# Designing a minibinder for a DUF2249 domain-containing protein

The target is a DUF2249 domain-containing protein from Burkholderiaceae.

Target sequence: MSTIAISPAVIVVDVGTVDPRERHSMVFDTFAGLAPGQALELVSDHNPEPLLEEFVAELPDGFWWRREKGHLNLWRVLIGKPATALD

Starting binder sequence: SISPERADRAFMELLRFLNPEAREDAMRFFAKHPGLRRELGAALASGTPEGRNRAYNVMMDAADAVKDPARRQKLGVTLARALKAFRESQ

Predicted structure:
């Protein structure tokens, strides 16, 4: 009998191997699939500010963004879906 | 190169795009870090890709300095909006 270990809900999206024309939609599609309170980790070889601006434009109150320490020329960001307070 | 006057003007212009709570948090941070204030202003005024990278990192440093997690997250989003508005006003 096997038990599936449930990792903390961080889905890694490494866009360094993704066609630049598809990076935006890949990240947004991954984000859309997150449950409230879950996050994805973006790993990029470019400054993610343009993506941050798109999130602000499209989901102004629907995400959080936290820069993580990375190595030179590598950017790491957690992008999370806010937990919904439901009664 | 960017003169101190131009850098300070760019910094002050960025602050005008912030709501009062975000402006207070930003001012508190930059009061403790006058070198970063100058660096941000110069980066904003430069209009270069390198300046844009530097401005992003300085603004994230300001957001990271806020201890309350909810306020920290709100500041990060608000700063991103202000950065976009500043660039579009140029």
């Amino acid at each position: 009998m096997s038990t599936i270990a449930i990792s903390p809900a961080v889905i890694v999206v490494d866009v360094g191997t993704v066609d630049p024309r598809e990076r935006h939609s890949m990240v947004f599609d991954t984000f859309a699939g997150l449950a409230p309170g879950q996050a994805l980790e973006l790993v990029s070889d470019h400054n993610p500010e343009p993506l941050l601006e798109e999130f602000v434009a499209e989901l102004p109150d629907g995400f959080w963004w936290r820069r993580e320490k990375g190595h030179l020329n590598l950017w790491r960001v957690l992008i999370g879906k806010p937990a919904t307070a439901l009664d | 190169s960017i003169s101190p006057e131009r850098a300070d003007r760019a910094f002050m212009e960025l602050l005008r795009f912030l709501n009062p709570e975000a402006r207070e948090d930003a001012m508190r941070f930059f009061a403790k870090h006058p070198g970063l204030r100058r660096e941000l202003g110069a980066a904003l005024a430069s209009g270069t890709p390198e300046g844009r990278n530097r401005a992003y990192n300085v603004m994230m440093d300001a957001a990271d300095a806020v201890k309350d997690p909810a306020r920290r997250q709100k500041l990060g989003v608000t700063l991103a909006r202000a950065l976009k508005a500043f660039r579009e006003s140029q």

All structures and binding effects described here are computed predictions, so experiments might show something different.

## Binder helix 4 and its charges

What does P49->E do in the binder's helix 4?

Result: It is predicted to boost binding greatly, and this variant becomes the best design so far. Neither proline nor glutamate holds a lasting contact with the target, so the contacts do not explain the gain. An effect on the binder's own helix is one possibility.

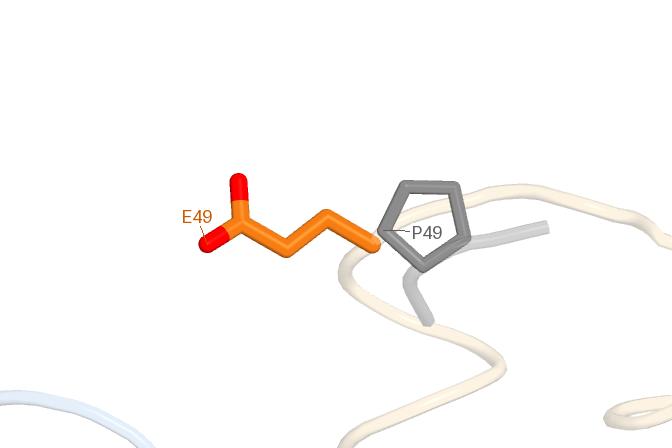
Binder mutation P49->E, with the old side chain gray and the new one orange; target residues, blue in close-ups, are too distant to appear here. Throughout, dashed lines are the polar contacts of just the one model drawn; a bond that most other predictions lack is treated as absent in the text.

What happens when R52->E reverses a charge on the same helix?

Result: Predicted binding falls sharply, and R52 stays. The arginine lies against target E49 and forms salt bridges with target E49 and E53. With glutamate, the binder cannot be placed reliably, which suggests that this design depends on R52 at that acidic patch.

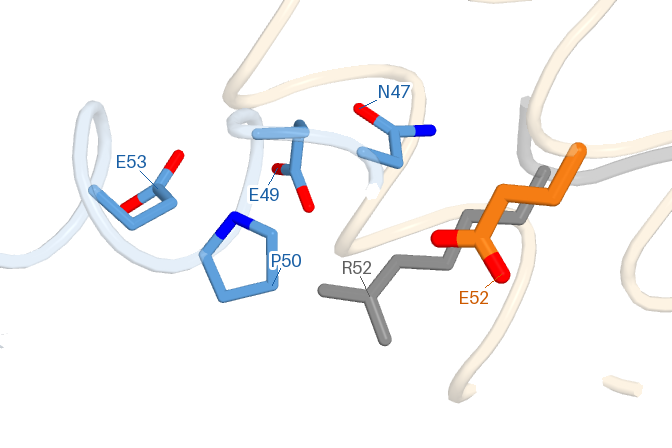
Binder mutation R52->E, with target N47, E49, P50 and E53.

Does lengthening an acidic side chain with D61->E matter?

Result: The mutation is predicted to diminish binding and is dropped. Either acid forms a salt bridge with target R67, but binder N57 now loses its hydrogen bonds to R67 and gains one to target W75. The extra length may disturb the arrangement around the arginine.

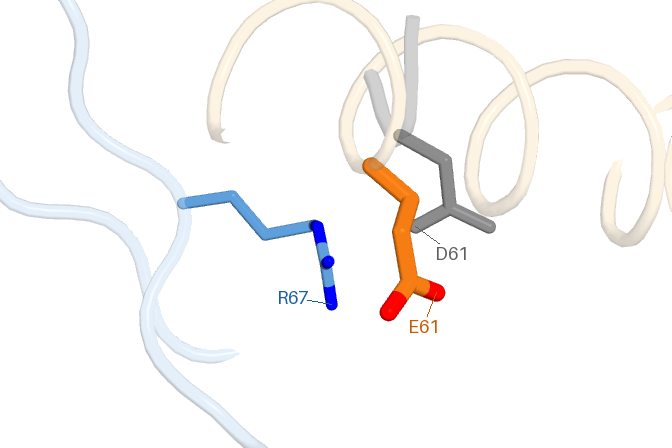
Binder mutation D61->E, with target R67.

## The surface around target W65 and W75

How does the binder fare with R52->E/Y56->F?

Result: Modelled binding is far weaker, and neither mutation is kept. Binder Y56 normally rests against target N47, P48, E49 and W75 and hydrogen-bonds to target W65. Phenylalanine lacks its hydroxyl, and the variant has no dependable bound structure. Since R52->E alone has a similar effect, this says little about Y56->F.

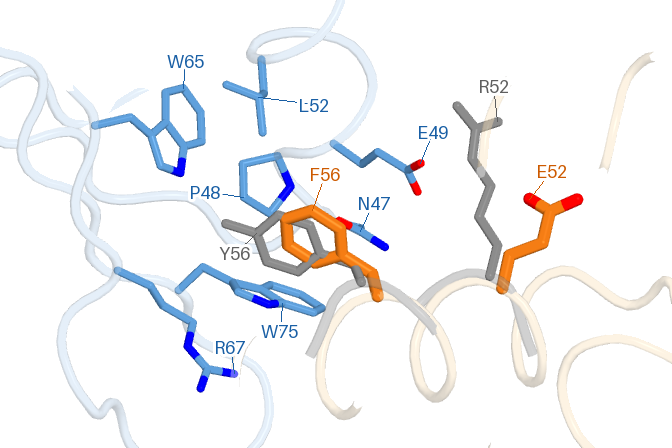
Binder mutations R52->E/Y56->F, with target residues including N47, P48, E49, W65 and W75.

What about the pairing Y56->F/R81->V?

Result: This pair is predicted to diminish binding greatly and is set aside. It removes the hydroxyl from binder Y56 and shortens binder R81, which touches target V56. The binder's placement becomes uncertain. Losing the hydrogen bond to target W65 is a plausible cause, but neither mutation is tested alone.

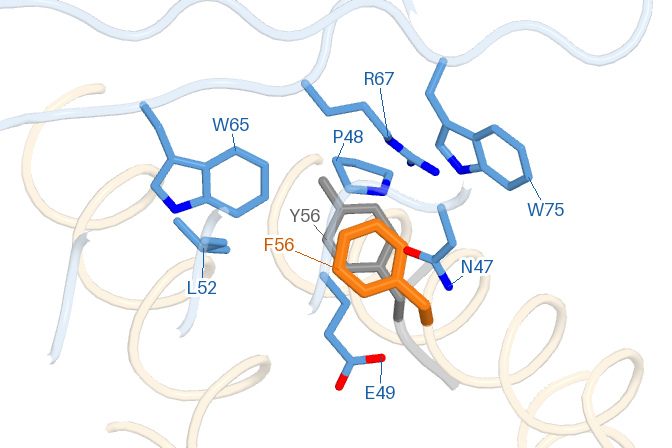
Binder mutation Y56->F, with target residues including P48, E49, W65 and W75.

## Binder helix 5 beside target E49 and E53

What follows from K84->H in helix 5?

Result: A large loss of binding is predicted, so K84 remains. Histidine still touches target E53, but binder Q73 loses a hydrogen bond to the backbone of target F63. Binder R52 and V77 also lose their close fit with target E49 and V56, respectively. The shorter, mostly neutral side chain may change how the binder sits.

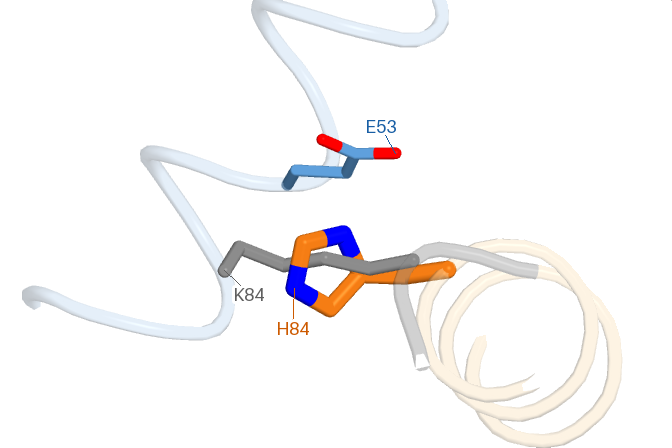
Binder mutation K84->H, with target E53.

How does the neighbouring mutation L83->Y compare?

Result: It is predicted to boost binding and joins P49->E in the best design so far. Leucine only grazes target E49, whereas the larger tyrosine lies against it and probably fills the space better. Binder R52 trades its packing against E49 for contact with target P50 and a backbone hydrogen bond with target N47. Binder Y56 settles against target W65, while binder R87 loses its salt bridge to E49.

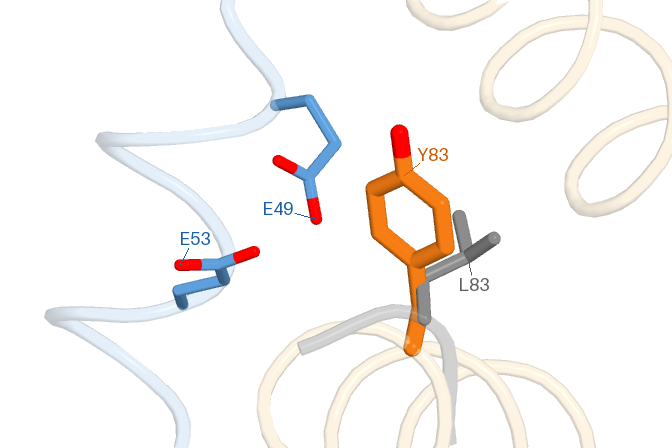
Binder mutation L83->Y, with target E49 and E53.

## Binder helix 4 between target R67 and N47

What is the effect of N57->W?

Result: Computed binding drops steeply, and N57 is retained. The asparagine makes hydrogen bonds with target R67, including one involving the backbone. With tryptophan, no reliable complex emerges. Its bulky ring probably fits poorly where a small amide makes close polar contacts.

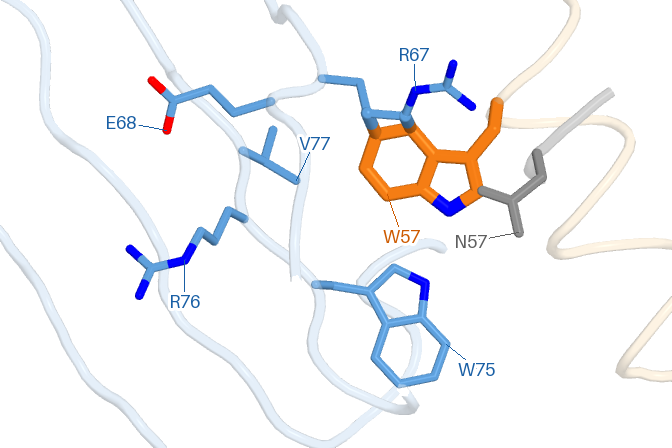
Binder mutation N57->W, with target R67, E68, W75, R76 and V77.

What if D64->S/R87->V replaces two charged residues?

Result: Together they are predicted to diminish binding greatly, and both are discarded. Binder D64 forms a salt bridge with target R67, as binder R87 does with target E53. Neither replacement can make such a bridge, and the variant's bound position is unclear. The loss cannot be assigned to either mutation alone.

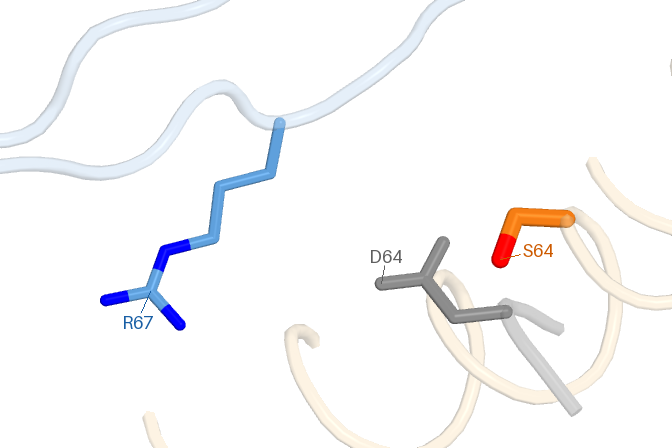
Binder mutation D64->S, with target R67.

How does the interface respond to N53->Y/K84->R?

Result: Binding is expected to be much weaker, so the pair is not carried forward. Binder N53 hydrogen-bonds to target N47 and touches N47 and W75. Tyrosine touches target N47, E49 and P50 without that bond. Binder R84 gains a salt bridge with target E53 and contact with target A57.

Other contacts appear, including a salt bridge from binder R81 to target D61. However, binder R52 loses its hold on target N47 and P50, and binder N57 loses a hydrogen bond to target R67. The new contacts apparently do not make up for the old, though the two mutations' effects cannot be separated.

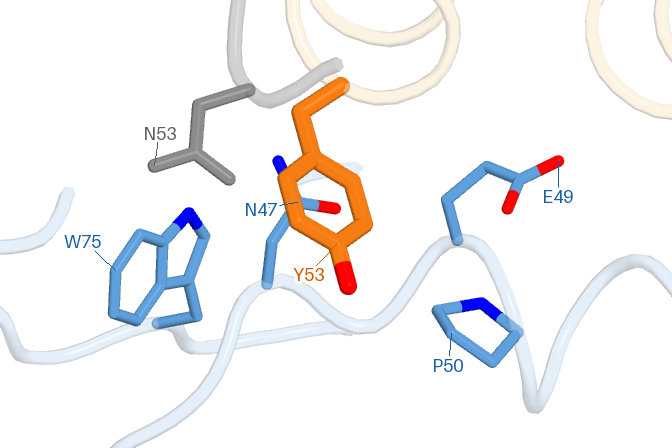
Binder mutation N53->Y, with target N47, E49, P50 and W75.

Does the hydrophobic swap M59->L make a difference?

Result: It is predicted to diminish binding, and M59 stays. Methionine only brushes target E49, and leucine has no persistent target contact. Binder R52 loses its contacts with target N47 and P50, and binder Y56 its packing against target W65. Methionine may therefore help to position neighbouring residues.

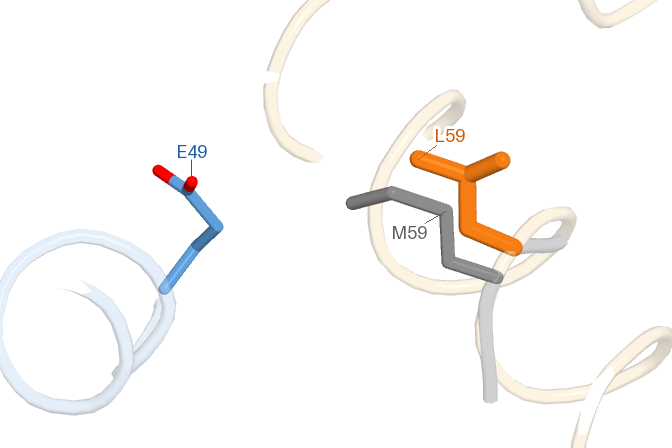
Binder mutation M59->L, with target E49.

What does R52->E do when the binder carries Y83?

Result: Predicted binding is about unchanged, and the mutation is not adopted. Glutamate keeps the backbone hydrogen bond with target N47 but gives up the salt bridges to target E49 and E53 and the contact with P50. Nearby packing shifts, with binder N57 now touching target W75.

Only L83->Y distinguishes this variant from the earlier R52->E variant. The tyrosine thus appears to make the design less dependent on R52, so the cost of a mutation can change with its surroundings.

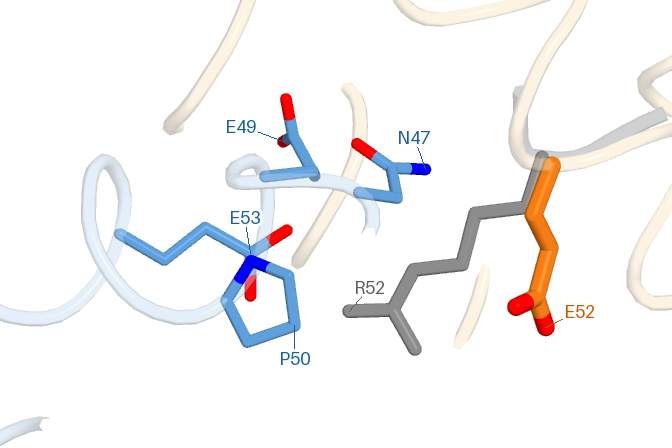
Binder mutation R52->E, with target N47, E49, P50 and E53.

What comes of the charge changes in N57->R/R72->D?

Result: The pair is predicted to diminish binding severely and is left out. Aspartate could in principle relieve repulsion between binder R72 and target R66. Arginine at binder position 57, however, replaces a hydrogen-bond partner of target R67 with a like charge. That may be the problem, but the variant has no trustworthy bound structure and neither mutation is isolated.

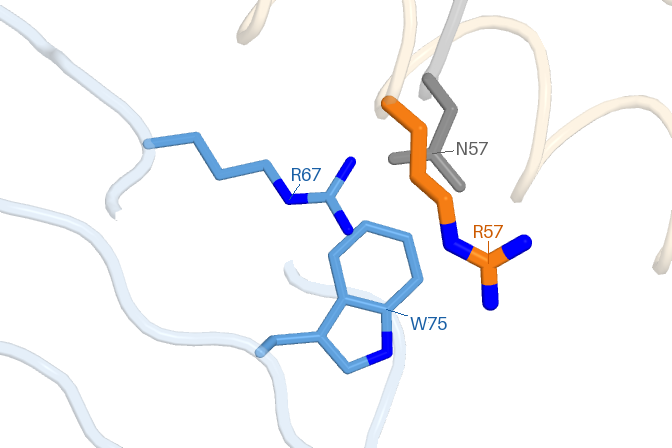
Binder mutation N57->R, with target R67 and W75.

## The target-facing side of binder helix 5

What happens with A43->G/G76->I, in helices 3 and 5?

Result: These mutations are predicted to boost binding, and both enter the best design so far. Binder position 43 has no sustained target contact before or after. G76 has none either, but I76 nestles against target L52 and W65. This hydrophobic contact plausibly explains the gain, although a contribution from A43->G cannot be excluded. Meanwhile, binder R52 loses its contacts with target N47 and P50 and its salt bridge to target E49.

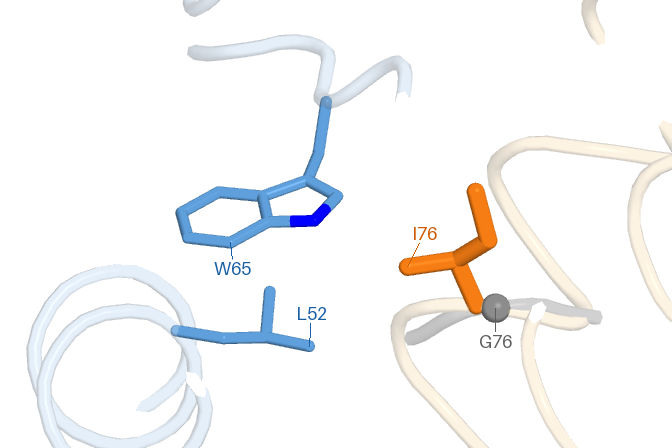
Binder mutation G76->I, with target L52 and W65.

What does R87->H do near the binder's end?

Result: Modelled binding stays about level, and R87 is kept. The arginine forms a salt bridge with target E53, while histidine makes no lasting target contact. That bridge seems dispensable in this design.

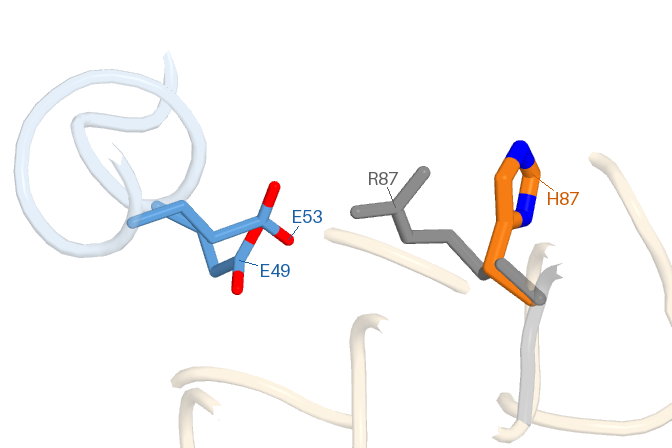
Binder mutation R87->H, with target E49 and E53.

How does K84->Y affect the design?

Result: Little change in binding is predicted, and K84 remains. Tyrosine leans against target E53 as lysine does. A positive charge is apparently not required here, so charge alone is a doubtful explanation for the K84->H result. Side-chain shape or the mutations adopted since may account for the difference.

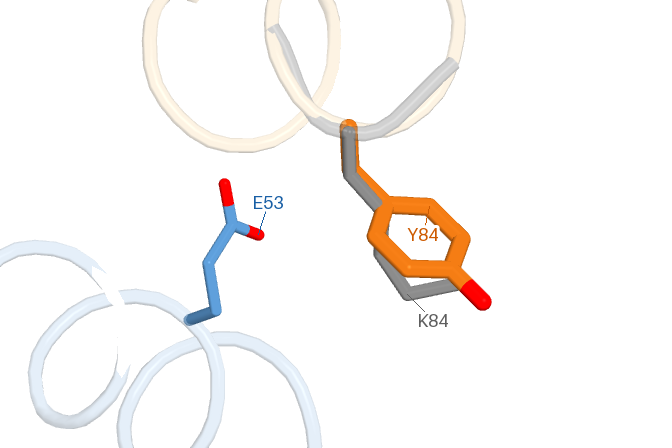
Binder mutation K84->Y, with target E53.

## The whole interface

The best design overall carries A43->G/P49->E/G76->I/L83->Y. It is predicted to bind far better than the start, and its interface is modelled with confidence.

Final binder sequence: SISPERADRAFMELLRFLNPEAREDAMRFFAKHPGLRRELGAGLASGTEEGRNRAYNVMMDAADAVKDPARRQKLIVTLARAYKAFRESQ

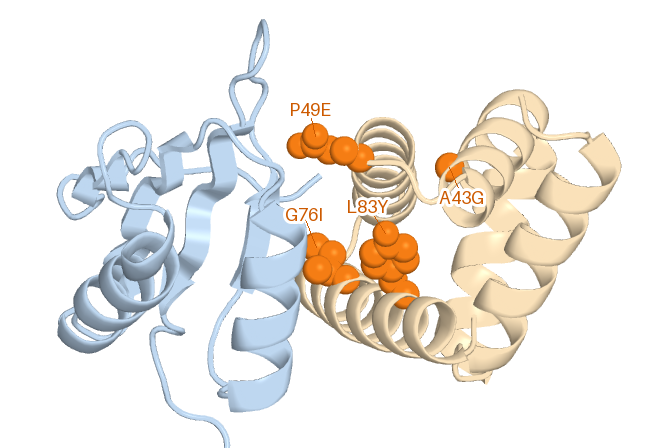
The final complex, with the target pale blue, the binder pale orange and the side chains that differ from the start shown as orange spheres.

## What this target wants from a binder

On binder helix 4, the predictions favor compact polar and acidic side chains around a tyrosine. Y56 lies against target N47, P48, E49 and W75 and hydrogen-bonds to target W65, while N53 hydrogen-bonds to target N47. Binder N57, D61 and D64 surround target R67 with an amide and short acids. The case for N53, Y56 and D64 rests on contacts and paired mutations only. Glutamate at binder position 49 and methionine at 59 are also favored, despite little or no direct contact.

On helix 5, the predictions favor tyrosine at 83 against target E49. They also favor a hydrophobic isoleucine at 76 against target L52 and W65, though it is tested only with A43->G. Binder V77, A80 and R81 cover target L52 and V56, and binder Q73 hydrogen-bonds to the target backbone. In designs carrying Y83, the positive charges at binder positions 52, 84 and 87 each appear individually replaceable.

The predictions argue against bulky residues at binder position 57, a longer acid at 61 and leucine at 59. In designs lacking Y83, they also disfavor histidine at 84 and glutamate at 52.